A tryptophan on a surface loop of this bacterial glutathione peroxidase is the landmark of the site. It has a lysine next door, a phenylalanine nearby, and an isoleucine and leucine a little earlier in the chain. The binder is a helical minibinder of 64 residues. Nobody has measured binding here: every structure and outcome comes from a model that predicts structures.

Target: MLPDIPLKRLDGREENIMDYAGKLLVAVNVASKCGFTSQYQELQSLYEEFRGNDFEILAFPCNQFGGQEPGSSEQIGQFCKTNYGVSFPIFKKVDVNGSNAHPLFNYLKSATPGILGTEAIKWNFTKFLIGRDGIPVNRFASATTPKSMRTDIQKLL

Starting binder: LRARLLRVLRRIRAELRRRAPPERFELHEALNSVKDVIPAVRRGRGTPAQGRRIIAKQRRLLAQ

Structure prediction before any mutation:
């Protein structure tokens, strides 16, 4: 079951992760630095391919890795939409590690721990696949491309 | 296992410091992964097989 966790869109609209109940979800911490353009494009391609199957990508800007998301959430969101054609939801900038980590990422980290049980997110573009029952199924490292996740998504549709 | 992880950590740091390297997010992720794994190993987590796999993965990345 998805927990009761508030979310806030870049434009200030308030949501809850529970609003996405019943959908297959990918949650991802993102950064707008140029070197990650291919992953934005691949995420958009996955979104377009599967959106007709109650599939959603939820993107969370985060500045904790290399300072690669320094601008306001609003500036970042406009930049991403204008330059990369992103149409999946983008939320306000969050922390994903540390005492101020967003509750959603604490939930995801604890449910799908990484190497040797370590929970911390290691870099930009870490992806979490969440089943339709709201249970996180897997964590995918930054180096795992969105395209390579296609089979994992298909199995859970 | 800890000593080998520390040597791998040093190699990753050196590679990231090269004057005009391409931006390699794989190296940044590797750095943070090894930094988290070292304390876990110190606390007794991990089998020798898991340690060999971690080291081999980082060596393959560094060989690129």
């Amino acid at each position: 079951m998805l927990p009761d966790i508030p979310l806030k869109r870049l434009d200030g609209r308030e949501e809850n992760i529970m609003d996405y109940a019943g959908k297959l979800l990918v949650a991802v911490n993102v950064a707008s630095k140029c070197g990650f353009t291919s992953q934005y494009q691949e995420l958009q391609s996955l979104y377009e391919e599967f959106r007709g199957n109650d599939f959603e990508i939820l993107a969370f800007p985060c500045n904790q890795f290399g300072g690669q998301e320094p601008g306001s959430s609003e500036q970042i969101g406009q930049f991403c939409k204008t330059n990369y054609g992103v149409s999946f939801p983008i939320f306000k900038k969050v922390d994903v590690n540390g005492s101020n980590a967003h509750p959603l990422f604490n939930y995801l980290k604890s449910a799908t721990p990484g190497i040797l049980g370590t929970e911390a997110i290691k870099w930009n573009f870490t992806k979490f696949l969440i089943g339709r029952d709201g249970i996180p199924v897997n964590r995918f490292a930054s180096a795992t491309t969105p395209k390579s996740m296609r089979t994992d998504i298909q199995k859970l549709l | 296992l800890r000593a080998r992880l520390l040597r791998v950590l040093r190699r990753i740091r050196a590679e990231l410091r090269r004057r005009a390297p391409p931006e390699r997010f794989e190296l940044h992720e590797a750095l943070n992964s090894v930094k988290d794994v070292i304390p876990a190993v110190r606390r007794g987590r991990g089998t020798p097989a898991q340690g060999r796999r971690i080291i081999a993965k980082q060596r393959r990345l560094l060989a690129q």

At the start, the binder's second helix runs from target F36 past W123 and K122 to I115 and L116, where the following loop and third helix join in. Each candidate is made from the baseline, meaning the best design so far, and compared with it.

R45D scores below the baseline. Binder R45, in the loop after helix 2, hydrogen bonds to the backbone of target L116. Aspartate is shorter and cannot donate that bond, which may be why the model no longer places the binder reliably.

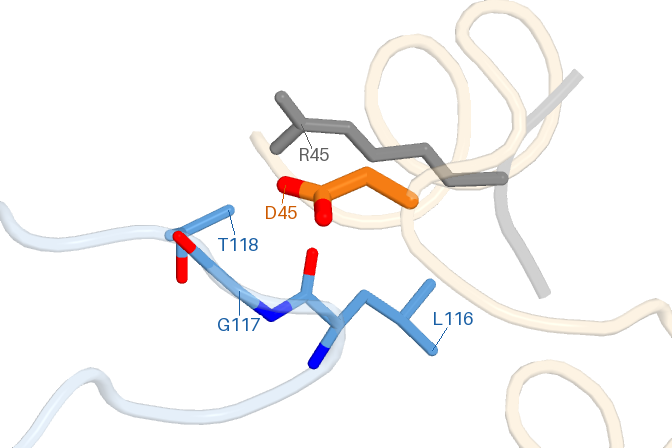
R45D overlaid on the earlier pose, with the old side chain gray, the new one orange, and target L116, G117 and T118 blue. Dashes in these pictures mark polar contacts in a single prediction; the discussion ignores those that don't recur across predictions.

G46Y makes binding less likely, by the model. This binder loop glycine only grazes target L116, and the tyrosine version has no dependable placement. The loop may need glycine's backbone freedom, or may lack room for a ring.

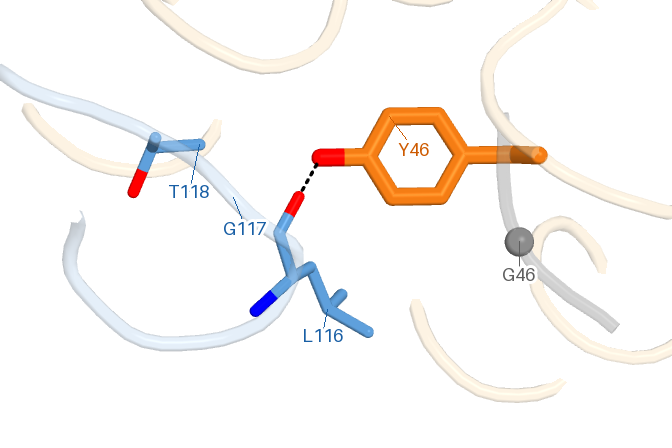
G46Y beside target L116, G117 and T118.

With Q50G, the design scores below the baseline. Binder Q50 rests against target L116 from helix 3. Glycine removes that side chain and tends to loosen helices, and either effect could account for the uncertain docking.

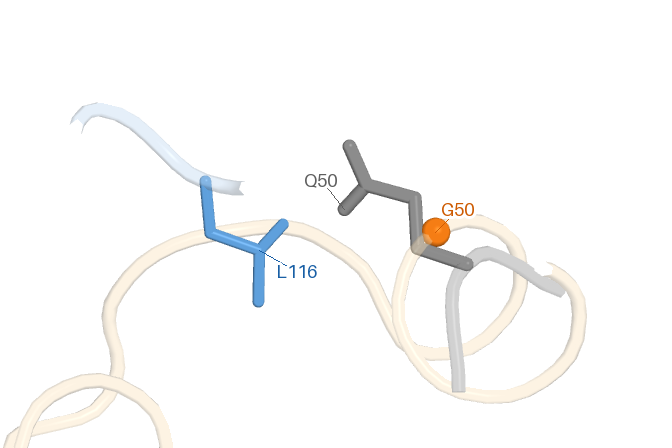
Q50G next to target L116.

E23Q scores about level with the baseline and is not kept. Neither side chain makes a lasting target contact from this binder loop position, so the charge seems to matter little in this background.

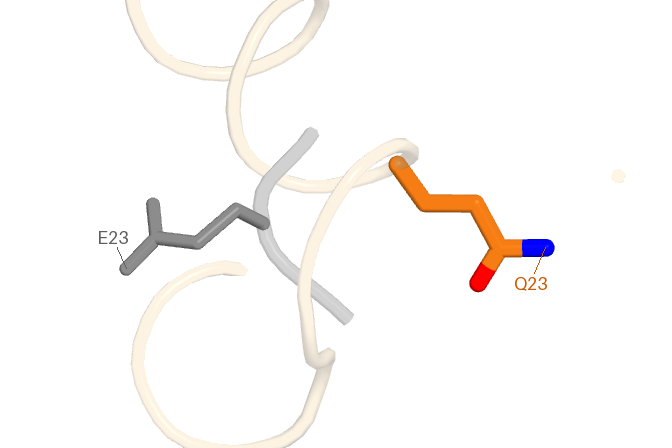
E23Q with the old binder overlaid on the new pose and no target residue near enough to draw.

The D36G candidate is less likely to bind, by the model. Binder D36, on helix 2, lies against target T118 and K122 and forms a salt bridge with the lysine. Glycine offers neither charge nor packing, a plausible reason that no clear binding mode emerges.

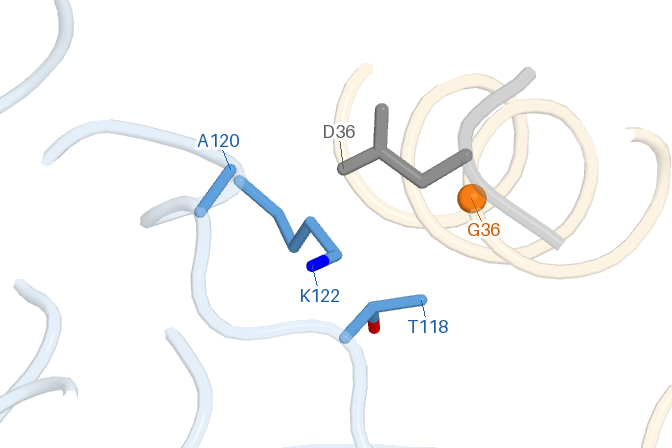
D36G superimposed on the earlier pose, with target T118, A120 and K122.

Together, E26M and E29I score below the baseline. On binder helix 2, E26 only brushes target A143, whereas E29 contacts target W123, A141 and S142 and hydrogen bonds to both the backbone and side chain of that serine. The new pose is unreliable. Isoleucine's inability to make those bonds is the natural suspect, but neither substitution is tested alone.

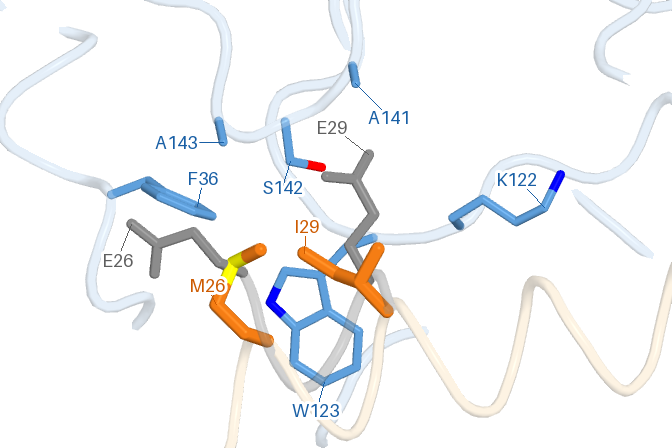
E26M and E29I among target F36, K122, W123, A141, S142 and A143.

F25R lowers the modelled likelihood of binding. Binder F25, near the beginning of helix 2, sits against target F36 and S142, while the arginine version finds no settled position. A long, charged side chain probably suits the neighborhood of that target ring poorly.

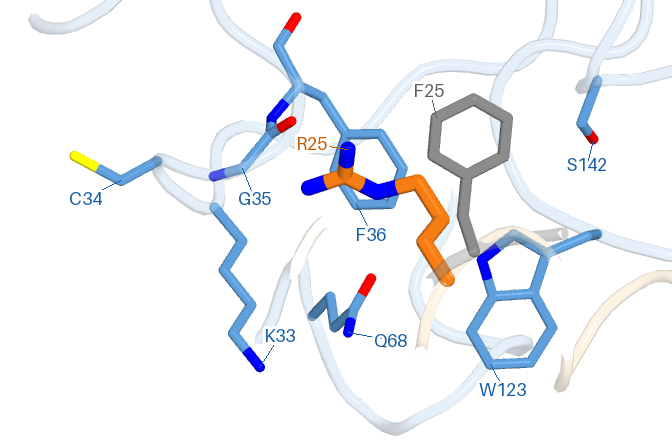
F25R on the earlier pose, with target residues including G35, F36, W123 and S142.

S33E scores above the baseline and is carried forward. The binder's serine on helix 2 hardly reaches target K122, but glutamate lies against target I115, while binder V37 loses its packing there. The longer side chain plausibly covers I115 with its methylenes. Its charge may also complement target K122, though no salt bridge appears.

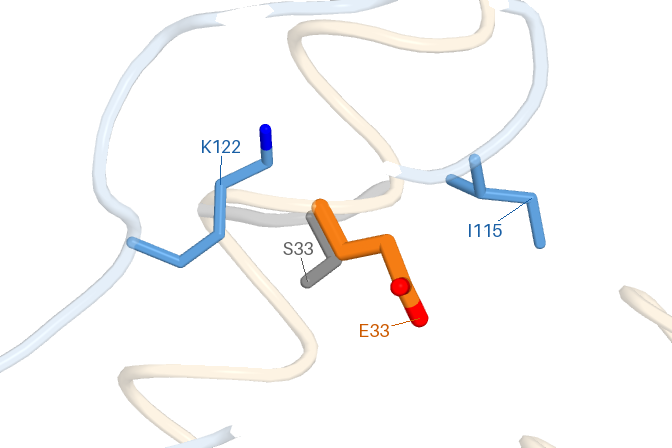
S33E with target I115 and K122.

Q50Y falls far below the new baseline. The binder's glutamine contact with target L116 gives way to an uncertain pose. Since glycine also does poorly here, the position may call for a flexible side chain of moderate size.

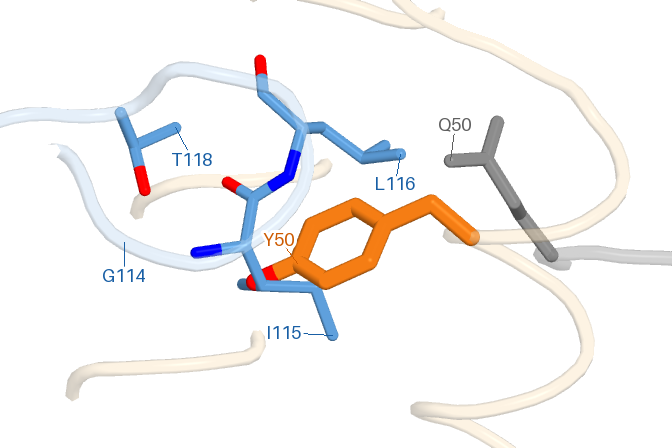
Q50Y overlaid on the earlier pose, near target G114, I115, L116 and T118.

By the model, V37Y is far less likely to bind. In this baseline, binder V37 on helix 2 only skims target I115, L116 and T118. Light contact need not mean spare room: the tyrosine variant cannot be placed reliably, perhaps because its ring crowds that target loop.

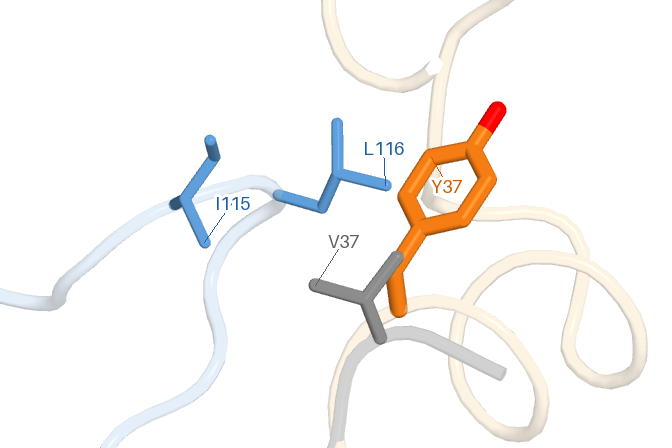
V37Y superimposed on the earlier pose, facing target I115 and L116.

H28L scores below the baseline. Both histidine and leucine meet target W123 from binder helix 2, and binder E33 even gains packing against target K122. The contacts do not explain the drop.

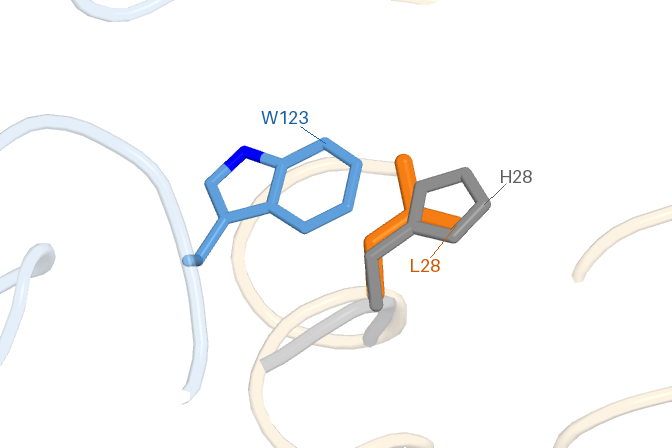
H28L beside target W123.

H28Y also comes in below the baseline. Here the binder's histidine contact with target W123 is replaced by an unreliable pose. Taken with the leucine result, this suggests that histidine's compact, polar ring fits in a way that hydrophobicity or aromaticity alone does not reproduce.

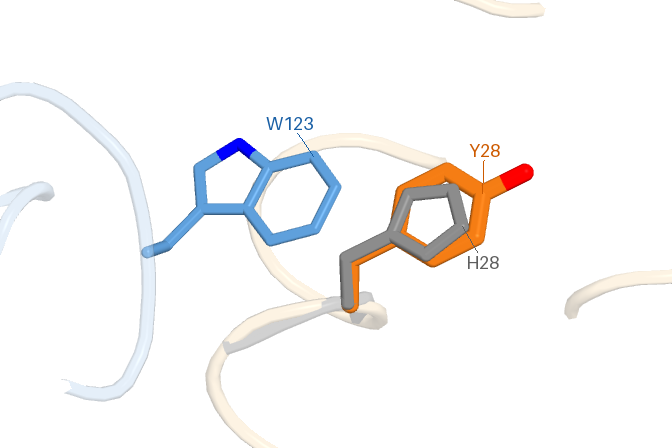
H28Y beside target W123.

With R45I, binding is less likely according to the model. Isoleucine cannot replace the hydrogen bond from binder R45 to the backbone of target L116, and the docking becomes uncertain. As with aspartate, the missing feature appears to be a long hydrogen bond donor.

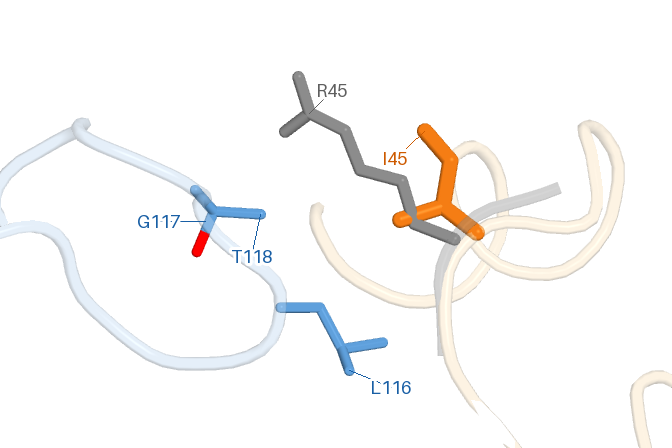
R45I near target L116, G117 and T118.

Pairing F25N with R45F puts the candidate far below the baseline. Beforehand, binder F25 lies against target G35 and F36, and binder R45 bonds to the backbone of target L116. Afterward there is no trustworthy pose. A nonpolar contact turns polar and a donor disappears at once, so the blame cannot be divided.

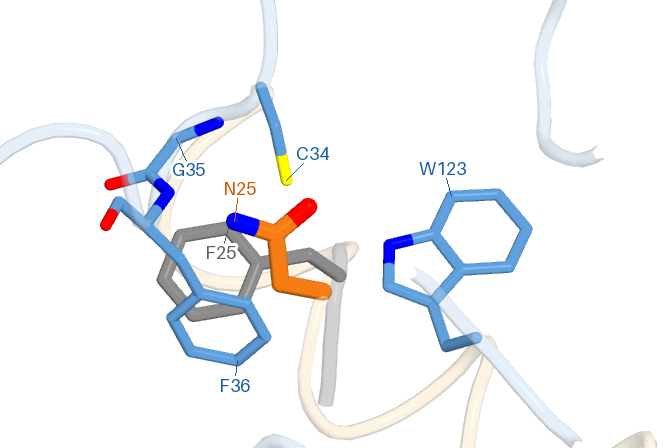
F25N on the earlier pose, with target C34, G35, F36 and W123.

F25P scores far above the baseline and joins S33E in the design. Proline touches the same target residues as phenylalanine, G35 and F36, and binder V37 regains its packing against target I115. Proline is often comfortable in the first turn of a helix, so it may steady helix 2 while keeping the contact nonpolar, unlike arginine or asparagine. Its smaller ring could also let the helix seat better.

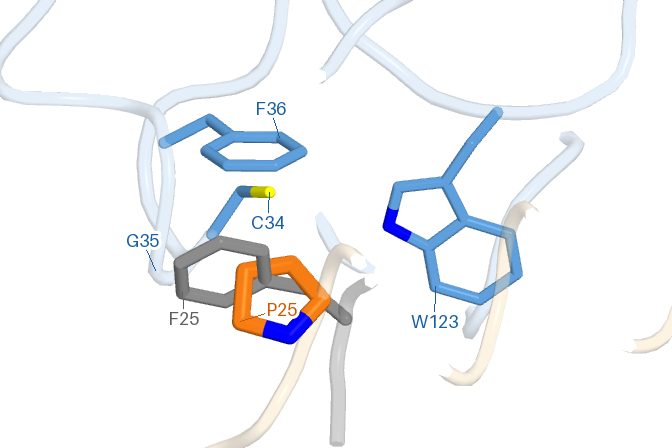
F25P with target C34, G35, F36 and W123.

The combination of V41M and G51I is more likely to bind, by the model, and both substitutions are kept. On binder helix 2, V41 grazes target L116, while M41 has no persistent target contact. On helix 3, I51 gains a light touch on that leucine which glycine lacks. Binder R45 also adds a hydrogen bond to the backbone of target G117. Replacing a helical glycine may firm up this corner of the binder, but neither substitution can be credited separately.

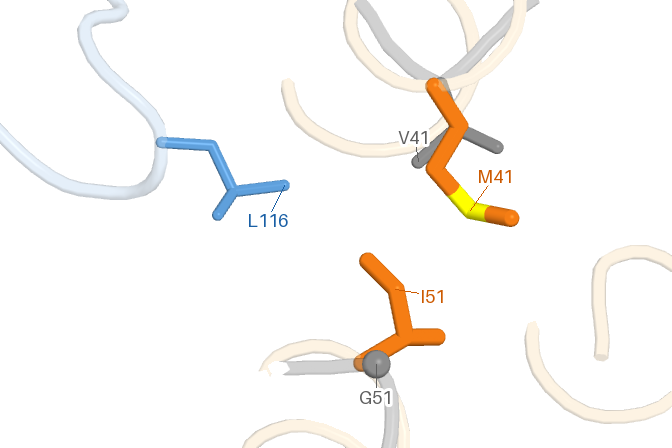
V41M and G51I around target L116.

N32F scores below this baseline and is dropped. Binder N32, on helix 2, rests against target K122 and hydrogen bonds to its backbone. Phenylalanine keeps the packing and adds target W123, but gives up the bond. The extra surface apparently does not repay that loss.

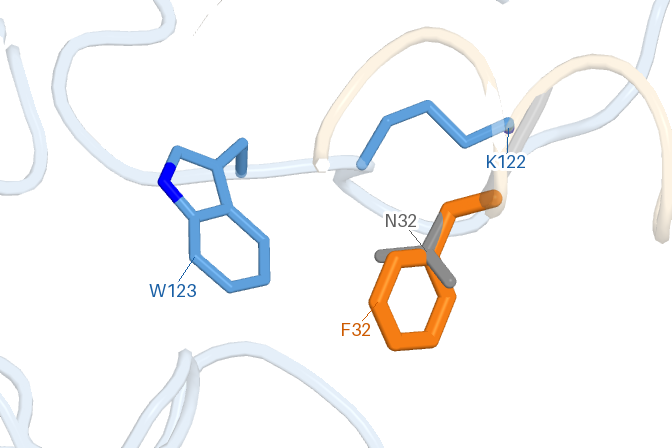
N32F beside target K122 and W123.

The best design overall carries F25P, S33E, V41M and G51I. It scores far above the start, and its interface is predicted with confidence.

Final binder: LRARLLRVLRRIRAELRRRAPPERPELHEALNEVKDVIPAMRRGRGTPAQIRRIIAKQRRLLAQ

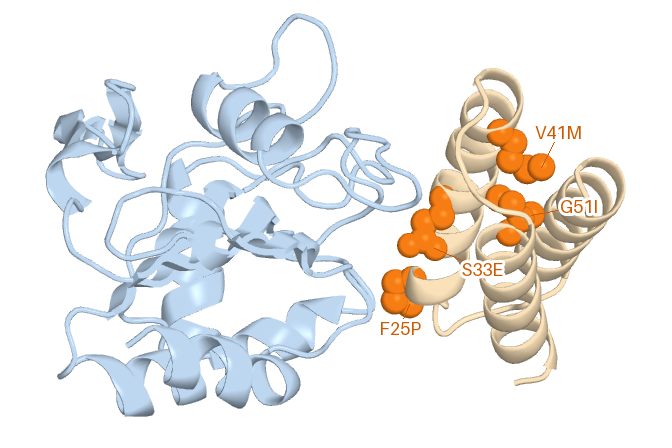
The final complex, with the target pale blue, the binder pale orange, and side chains that differ from the start as orange spheres.

The predictions favor a binder with a polar middle on helix 2. That means histidine at 28 against target W123, glutamate at 29 bonding to target S142 and the backbone of A143, asparagine at 32 bonding to the backbone of target K122, and aspartate at 36 pairing with that lysine's charge. Glutamate at binder position 33 adds packing against target I115 and K122. At the start of the helix, proline at 25 is the preferred partner for target G35 and F36. Binder E23 hydrogen bonds to target Q68 and the backbone of G35 in the final model, although glutamine does about as well there in the starting background.

Around target I115 and L116, the predictions favor modest side chains at binder V37, Q50 and I54, an arginine at 45 to reach the backbone of target L116 and G117, and binder M41 and I51 as a pair. They disfavor tyrosine at binder positions 28, 37, 46 and 50, glycine at 36 and 50, leucine at 28, arginine at 25 and aspartate at 45. More broadly, they argue against trading a side chain that hydrogen bonds to the target's backbone for a hydrophobic one.